The target is a bacterial ABM domain-containing protein.

Target sequence: MSSKRSVTFTRSRSQNPNEERVMDGNHITVIYKWTAQPGKLDELTTIYRGVTDAMRENEPGAEAVHIYVSEADNALYVRDEFRDAGALGFHLSQTAAAHFPSLLAIATPGPFFFFGEVPEELKQATEQMQLGAEFASHTAGFNR

Starting minibinder sequence: SVAIEFLFAMVLMSGAMVKVARKRLREAENSKDGDPEEIDDLKRELKKRIKQFKKLVELFDRLIEEEEEEQ

All structures and effects on binding described here are computed predictions, not measurements.

## Trial 1

Q: Does p.Glu5Leu weaken or strengthen the binder's association with the target?

A: It is predicted to strengthen it, and the variant becomes the parent, the design on which the next trial builds. In the binder's first helix, Glu5 only grazes target Gly89, Phe90 and Ser93, whereas leucine settles against Gly89. Glycine leaves a helix surface exposed, and a nonpolar side chain probably covers it more favorably than a charged one.

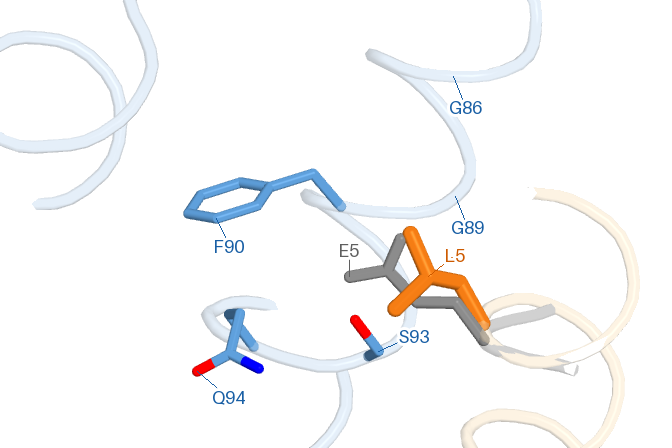
p.Glu5Leu near target Gly89, Phe90 and Ser93, with the old side chain gray, the new one orange and target residues blue. In every panel, a dashed line is a polar contact in that particular model; the text goes by what most predictions agree on, which may be fewer bonds.

## Trial 2

Q: True or false: compared with the parent, p.Ala9Gly changes binding very little.

A: True, by prediction, and the parent stays. Ala9, in the first helix, rests on target Leu92 and Ser93, which glycine hardly reaches. Binder Met10 also loses target Ala125. The alanine methyl apparently contributes little.

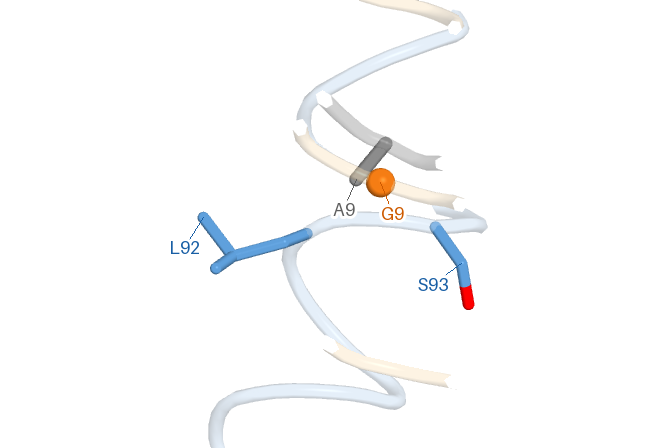
p.Ala9Gly beside target Leu92 and Ser93.

## Trial 3

Q: What is the call on p.Ala9Phe/p.Val20Tyr: keep, cut or indifferent?

A: Cut; predicted binding is far worse. In the parent's first helix, Ala9 meets target Leu92 and Ser93, and Val20 meets target Leu104. Neither new ring can be placed reliably. Crowding is plausible where large aromatics replace small side chains, but either substitution could be responsible.

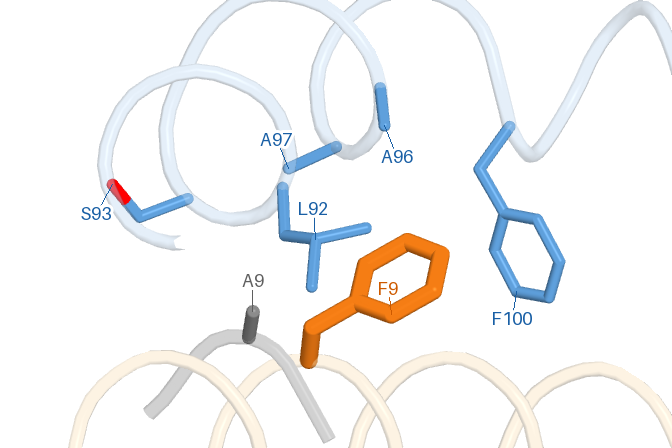
p.Ala9Phe among target Leu92, Ser93, Ala96, Ala97 and Phe100.

## Trial 4

Q: Is the association weaker or stronger with p.Met17Phe/p.Leu59Met?

A: Stronger, as modelled, and both enter the parent. Met17, in the first helix, lies against target Phe100 and Leu131. Phenylalanine keeps these and adds Leu104, Pro109 and Met129, a hydrophobic patch that should suit a broad ring. In the second helix, Met59 reaches target Gln124, where leucine had no lasting contact. Binder Ala3 and Leu7 also pick up target Glu121, and binder Phe6 gains target Pro119. The credit belongs to the pair.

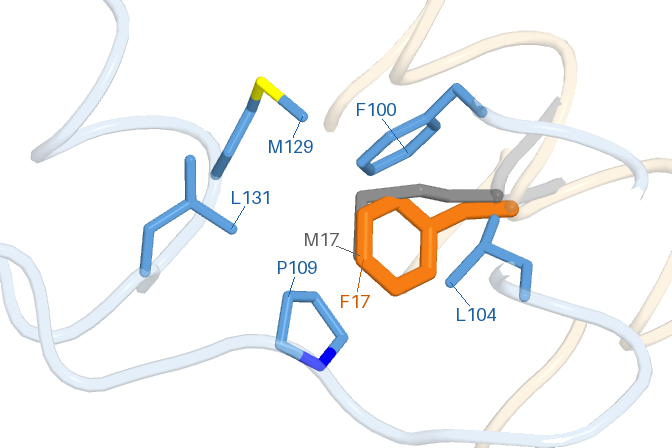
p.Met17Phe with target Phe100, Leu104, Pro109, Met129 and Leu131.

## Trial 5

Q: True or false: p.Leu7His/p.Phe17Leu leaves binding much as it is in the parent.

A: False; predicted binding deteriorates, so both are dropped. Leu17 retains target Phe100, Leu104 and Leu131 but loses Pro109 and Met129. His7, in the first helix, keeps target Glu121 and adds Ala125, while binder Ala3 and Phe6 lose contacts nearby. Poorer filling of the hydrophobic patch may explain the decline, though the histidine could contribute.

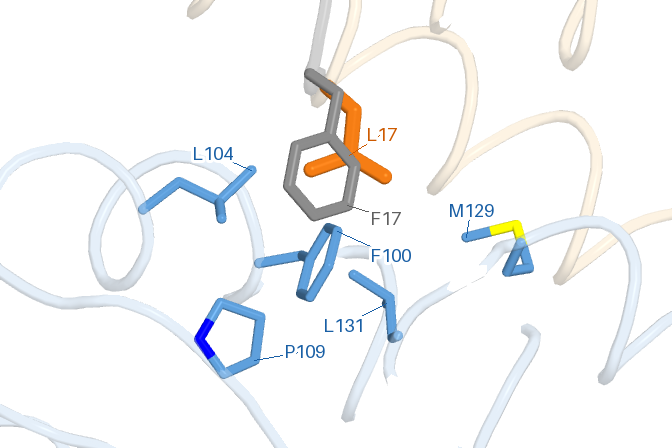
p.Phe17Leu with target Phe100, Leu104, Pro109, Met129 and Leu131.

## Trial 6

Q: Keep, cut or indifferent on p.Met10Trp?

A: Cut; computed binding worsens. Met10 extends from the first helix to target Leu122, Ala125 and Met129. Tryptophan trades Leu122 for Leu92 and Thr126, hydrogen bonding to the latter. Elsewhere, binder Phe6, Leu7 and Leu56 lose target Pro119, Glu121 and Met129, respectively, although Leu7 and Met59 gain target Ala125. The rigid ring may shift the binder enough to outweigh its new bond.

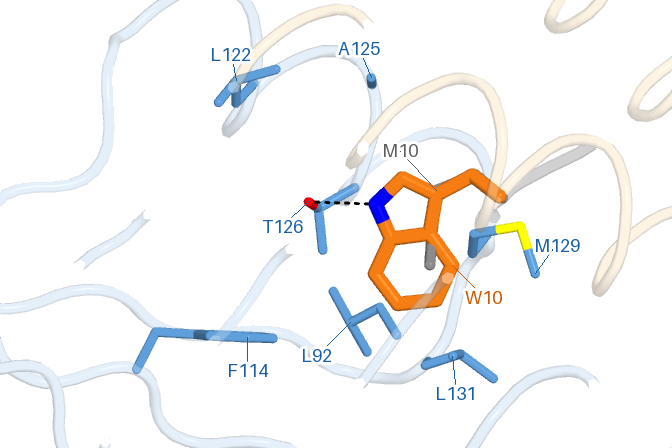
p.Met10Trp among target Leu92, Leu122, Ala125, Thr126 and Met129.

## Trial 7

Q: Does p.Leu5Met/p.Leu7Gln loosen or tighten the association?

A: It is predicted to loosen it greatly, and the parent stands. Met5 covers target Gly89 as leucine did. Gln7 only skims target Glu121 and Ala125, whereas Leu7 leaned on Glu121. Losing nonpolar surface at binder position 7 may matter, but these modest contact changes do not explain so large a drop.

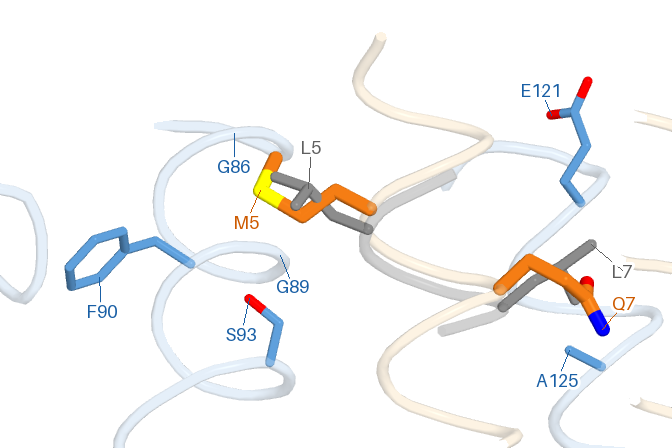
p.Leu5Met/p.Leu7Gln near target Gly89, Glu121 and Ala125.

## Trial 8

Q: True or false: p.Leu5Tyr/p.Leu63Gln makes little difference relative to the parent.

A: False; modelled binding deteriorates sharply, and neither is kept. Tyr5 gives up target Gly89 and just brushes Ser93. In the second helix, binder residue 63 has only marginal contact with target Glu121 before and after. Uncovering Gly89 is the likelier cause, although this trial cannot separate the two substitutions.

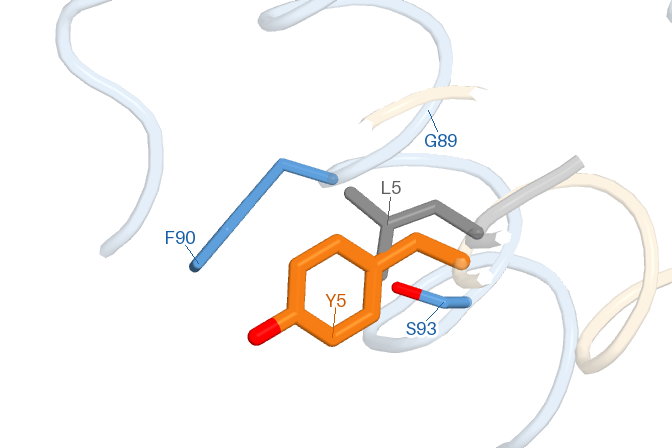
p.Leu5Tyr near target Gly89, Phe90 and Ser93.

## Trial 9

Q: Is p.Arg24Tyr one to keep, cut or regard with indifference?

A: Cut; predicted binding falls steeply. Arg24, far along the first helix, lightly touches target Gln37, Leu104 and Ala105, and in the starting design it hydrogen bonds to the Leu104 backbone. Tyrosine bonds to Gln37 instead. Arginine's reach or charge may suit this edge better, though its faint contacts in the parent hardly account for the size of the loss.

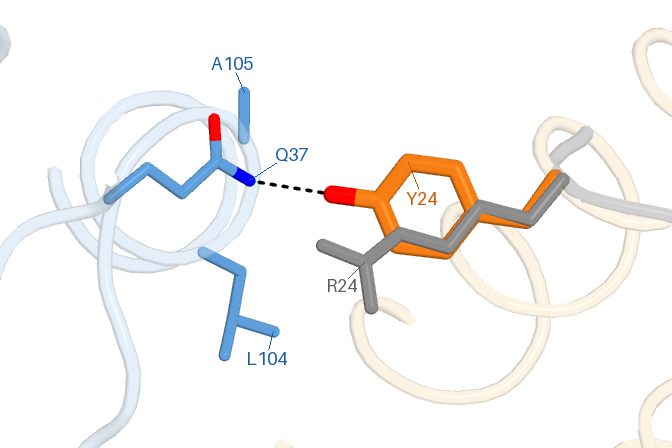
p.Arg24Tyr beside target Gln37, Leu104 and Ala105.

## Trial 10

Q: Does p.Met13Leu weaken or strengthen the association?

A: It strengthens the predicted association and joins the parent. Midway along the first helix, Met13 contacts target Leu92, Ala96 and Phe100. Leucine exchanges Leu92 for Ala97, while binder Val2 loses target Gly86. Leucine is similarly hydrophobic but less flexible, so it may fit this alanine-lined surface with less freedom to give up.

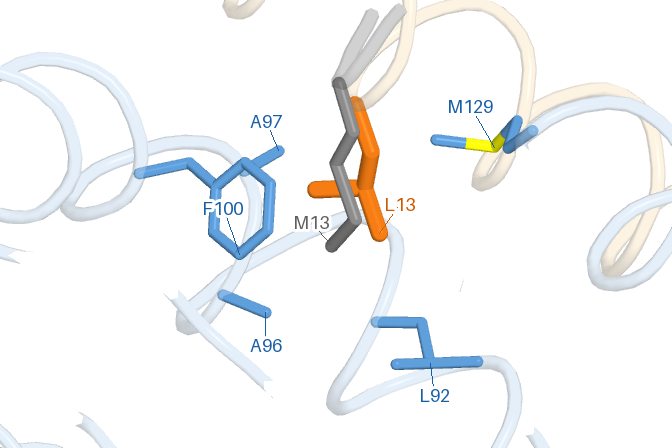
p.Met13Leu with target Leu92, Ala96, Ala97 and Phe100.

## Trial 11

Q: True or false: against the parent, p.Ser14Ala has little effect on binding.

A: False; computed binding deteriorates, so serine stays. Either residue at this first-helix position touches target Met129. Binder Leu13 loses target Ala96, while binder Met10 gains target Thr126. No hydrogen bond from serine to the target is evident, and the contacts leave the preference unexplained.

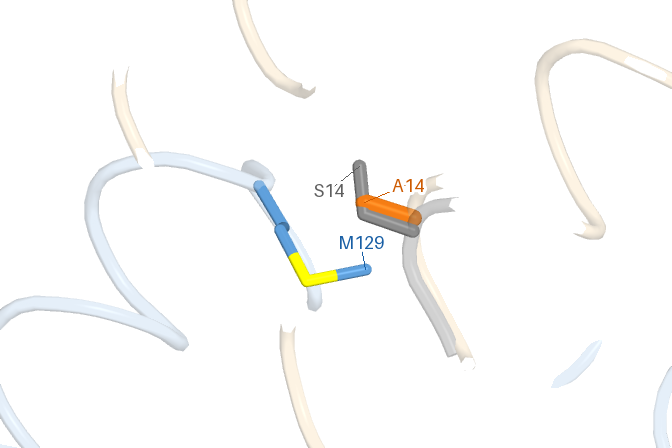
p.Ser14Ala beside target Met129.

## Trial 12

Q: What is the verdict on p.Phe8Asn: keep, cut or indifferent?

A: Cut; binding is predicted to be much worse. Phe8 merely grazes target Ser93, and asparagine makes no persistent contact, which seems too small a difference to explain the result. Asparagine is a poor helix former, so it may unsettle the first helix or remove support that the ring gave the binder's fold.

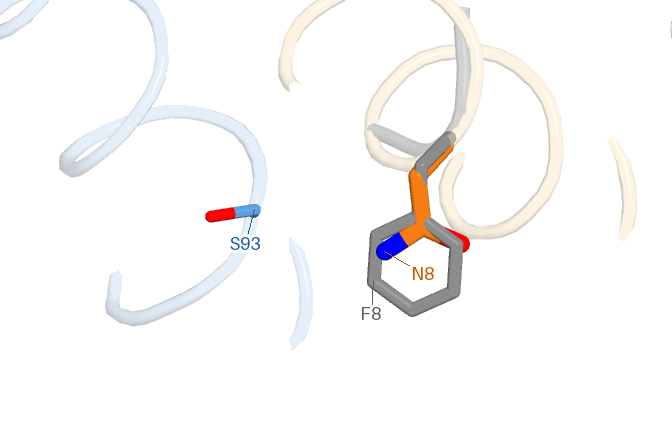
p.Phe8Asn near target Ser93.

## Trial 13

Q: Does the p.Ala3Pro/p.Phe6Leu variant associate more weakly or more strongly?

A: More strongly, by prediction, and it becomes the parent. Pro3 keeps alanine's contact with target Glu121 and sits in the helix's first turn, where proline is usually tolerated. Leu6 retains target Leu88, Gly89, Pro119 and Leu122 but releases Ala85 and Leu92. Binder Val2 regains target Gly86 and Leu12 gains target Ser93, while Leu7 loses target Glu121. The smaller side chain may let the helix seat better, though proline could share the credit.

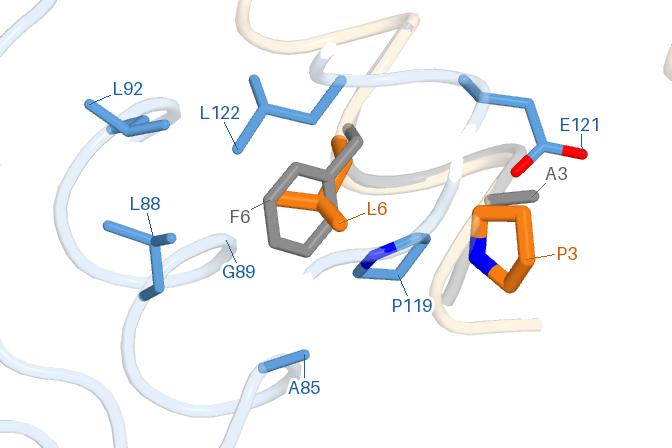
p.Ala3Pro/p.Phe6Leu with target Leu88, Gly89, Pro119, Glu121 and Leu122.

## Trial 14

Q: True or false: p.Leu6Phe/p.Lys48Glu barely alters the parent's binding.

A: False; predicted binding declines, and the pair is discarded. Phe6 recovers target Ala85 and Leu92, but binder Val2, Leu12 and Val20 lose target Gly86, Ser93 and Pro101, respectively. Binder Arg49 gains a hydrogen bond to the target Met129 backbone. In the second helix, Lys48 and Glu48 alike scarcely reach target Gln130. The result fits a preference for leucine at binder position 6, but the charge reversal prevents a clean comparison.

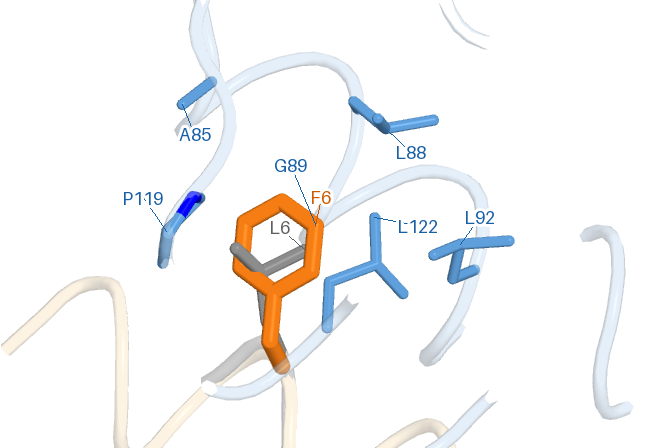
p.Leu6Phe among target Ala85, Leu88, Gly89, Leu92, Pro119 and Leu122.

## Trial 15

Q: Keep, cut or indifferent on p.Phe17Tyr/p.Val20Asp?

A: Indifferent; modelled binding is about level, and the parent is unchanged. Tyr17 holds target Phe100, Leu104, Met129 and Leu131 but loses Pro109. Asp20 keeps target Leu104 and loses Pro101. Binder Leu13 and Ala16 also shed contacts. The retained ring may preserve enough of the hydrophobic fit, with position 20 perhaps exposed enough to accept a charge.

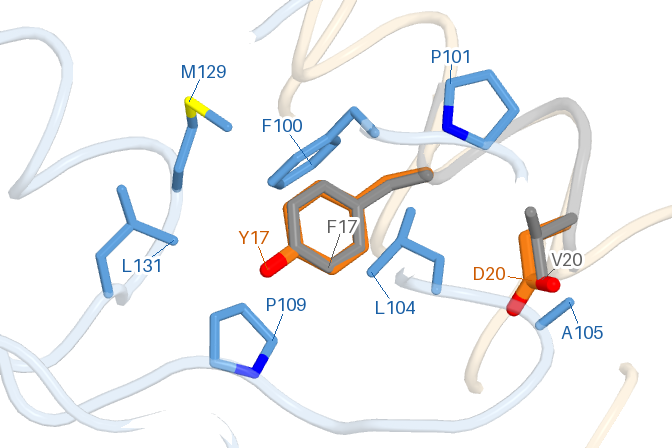
p.Phe17Tyr/p.Val20Asp with target Phe100, Pro101, Leu104, Pro109, Met129 and Leu131.

## Trial 16

Q: Does p.Leu63Gln on its own weaken or strengthen the association?

A: It does neither appreciably in the prediction, so Leu63 stays. Glutamine lies more closely against target Glu121 than leucine does, to no evident benefit. Binder Leu7 and Met59 gain contacts, while Val20 loses one. This tolerance points to p.Leu5Tyr as the main problem in trial 8, although the parent has since changed.

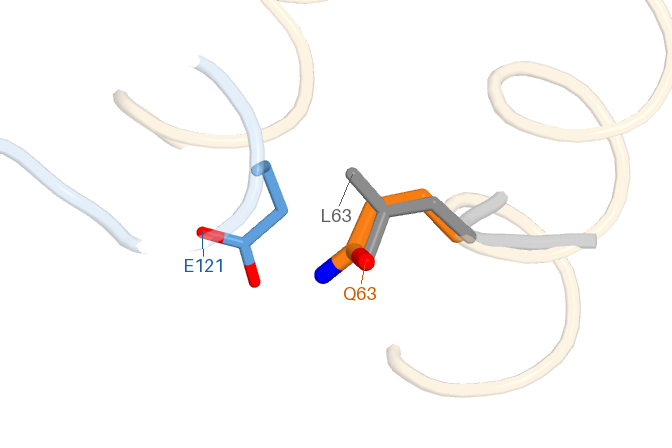
p.Leu63Gln beside target Glu121.

## Trial 17

Q: True or false: compared with the parent, p.Leu5Phe/p.Ala9Leu changes binding very little.

A: False; computed binding deteriorates badly, and both are set aside. Phe5 adds target Ser93 to its Gly89 contact, and Leu9 adds target Gly89 to Leu92 and Ser93. However, binder Val2 loses target Gly86, and binder Leu6 loses target Leu88 and Gly89. Two larger side chains on the same stretch may prop the helices apart, though neither can be blamed alone.

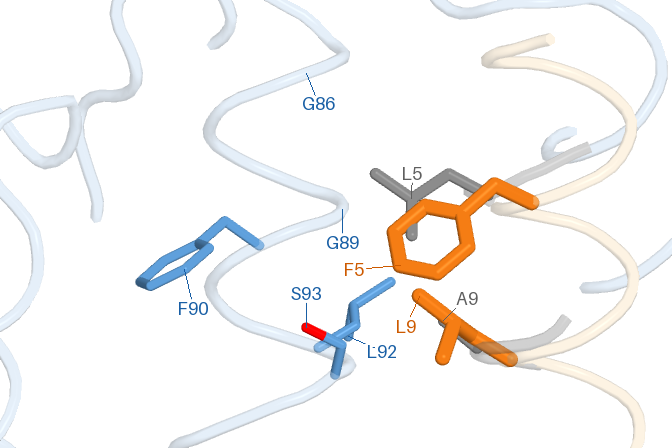
p.Leu5Phe/p.Ala9Leu near target Gly86, Gly89, Leu92 and Ser93.

## Trial 18

Q: What is the call on p.Ala9Gly in the current parent: keep, cut or indifferent?

A: Indifferent; predicted binding is essentially flat, and alanine remains. Glycine again loosens contact with target Leu92 and Ser93. Binder Phe8 now meets target Ser93, and binder Met10 reaches target Leu92 and Thr126, so these neighbors may make up for the missing methyl.

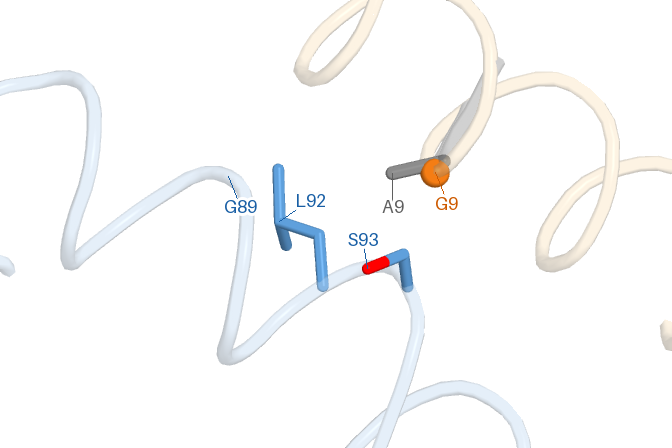
p.Ala9Gly near target Gly89, Leu92 and Ser93.

## The resulting design

The best design overall is the parent from trial 13, carrying p.Ala3Pro/p.Glu5Leu/p.Phe6Leu/p.Met13Leu/p.Met17Phe/p.Leu59Met. Its interface is modelled with confidence, and its predicted binding is far better than that of the starting design.

Final sequence: SVPILLLFAMVLLSGAFVKVARKRLREAENSKDGDPEEIDDLKRELKKRIKQFKKLVEMFDRLIEEEEEEQ

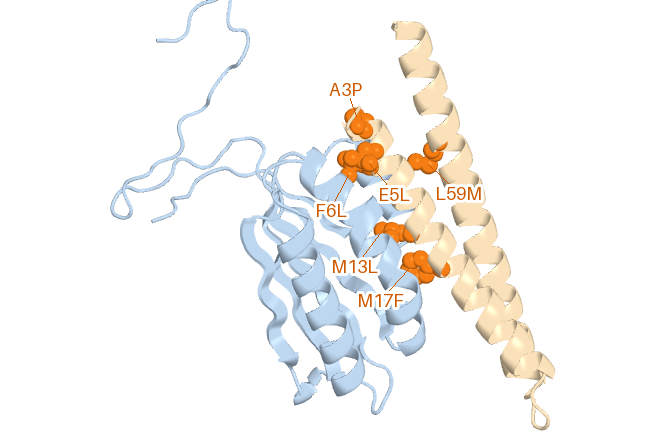
The final complex, with the target pale blue, the binder pale orange and side chains that differ from the start shown as orange spheres.

## What the target wants

The predictions favor a largely nonpolar first helix with side chains sized to the target surface. Binder Leu5 covers target Gly89, Leu6 meets target Leu88, Pro119 and Leu122, and Met10 spans target Leu122, Ala125 and Met129. Binder Leu13 suits target Ala96, Ala97 and Phe100, and an aromatic ring at binder position 17 appears to suit the patch around target Phe100, Leu104 and Leu131. Leucines 5 and 13 each improve the prediction alone, whereas Pro3, Leu6, Phe17 and Met59 are supported only in pairs.

At the edges, binder Arg24 hydrogen bonds to the target Leu104 backbone. From the second helix, Gln52 bonds to the target Gln128 backbone and to Gln130, while Leu56 and Met59 rest along the target helix from Gln124 to Met129.

The predictions also favor a small residue at binder position 9 and keeping Phe8, Ser14 and Arg24, while position 63 tolerates glutamine. They count against tryptophan at position 10 and, on evidence from pairs, against aromatics at 5, polar residues at 7 and bulk at 9. An added contact or hydrogen bond is no assurance of better predicted binding, especially when neighboring residues lose their hold.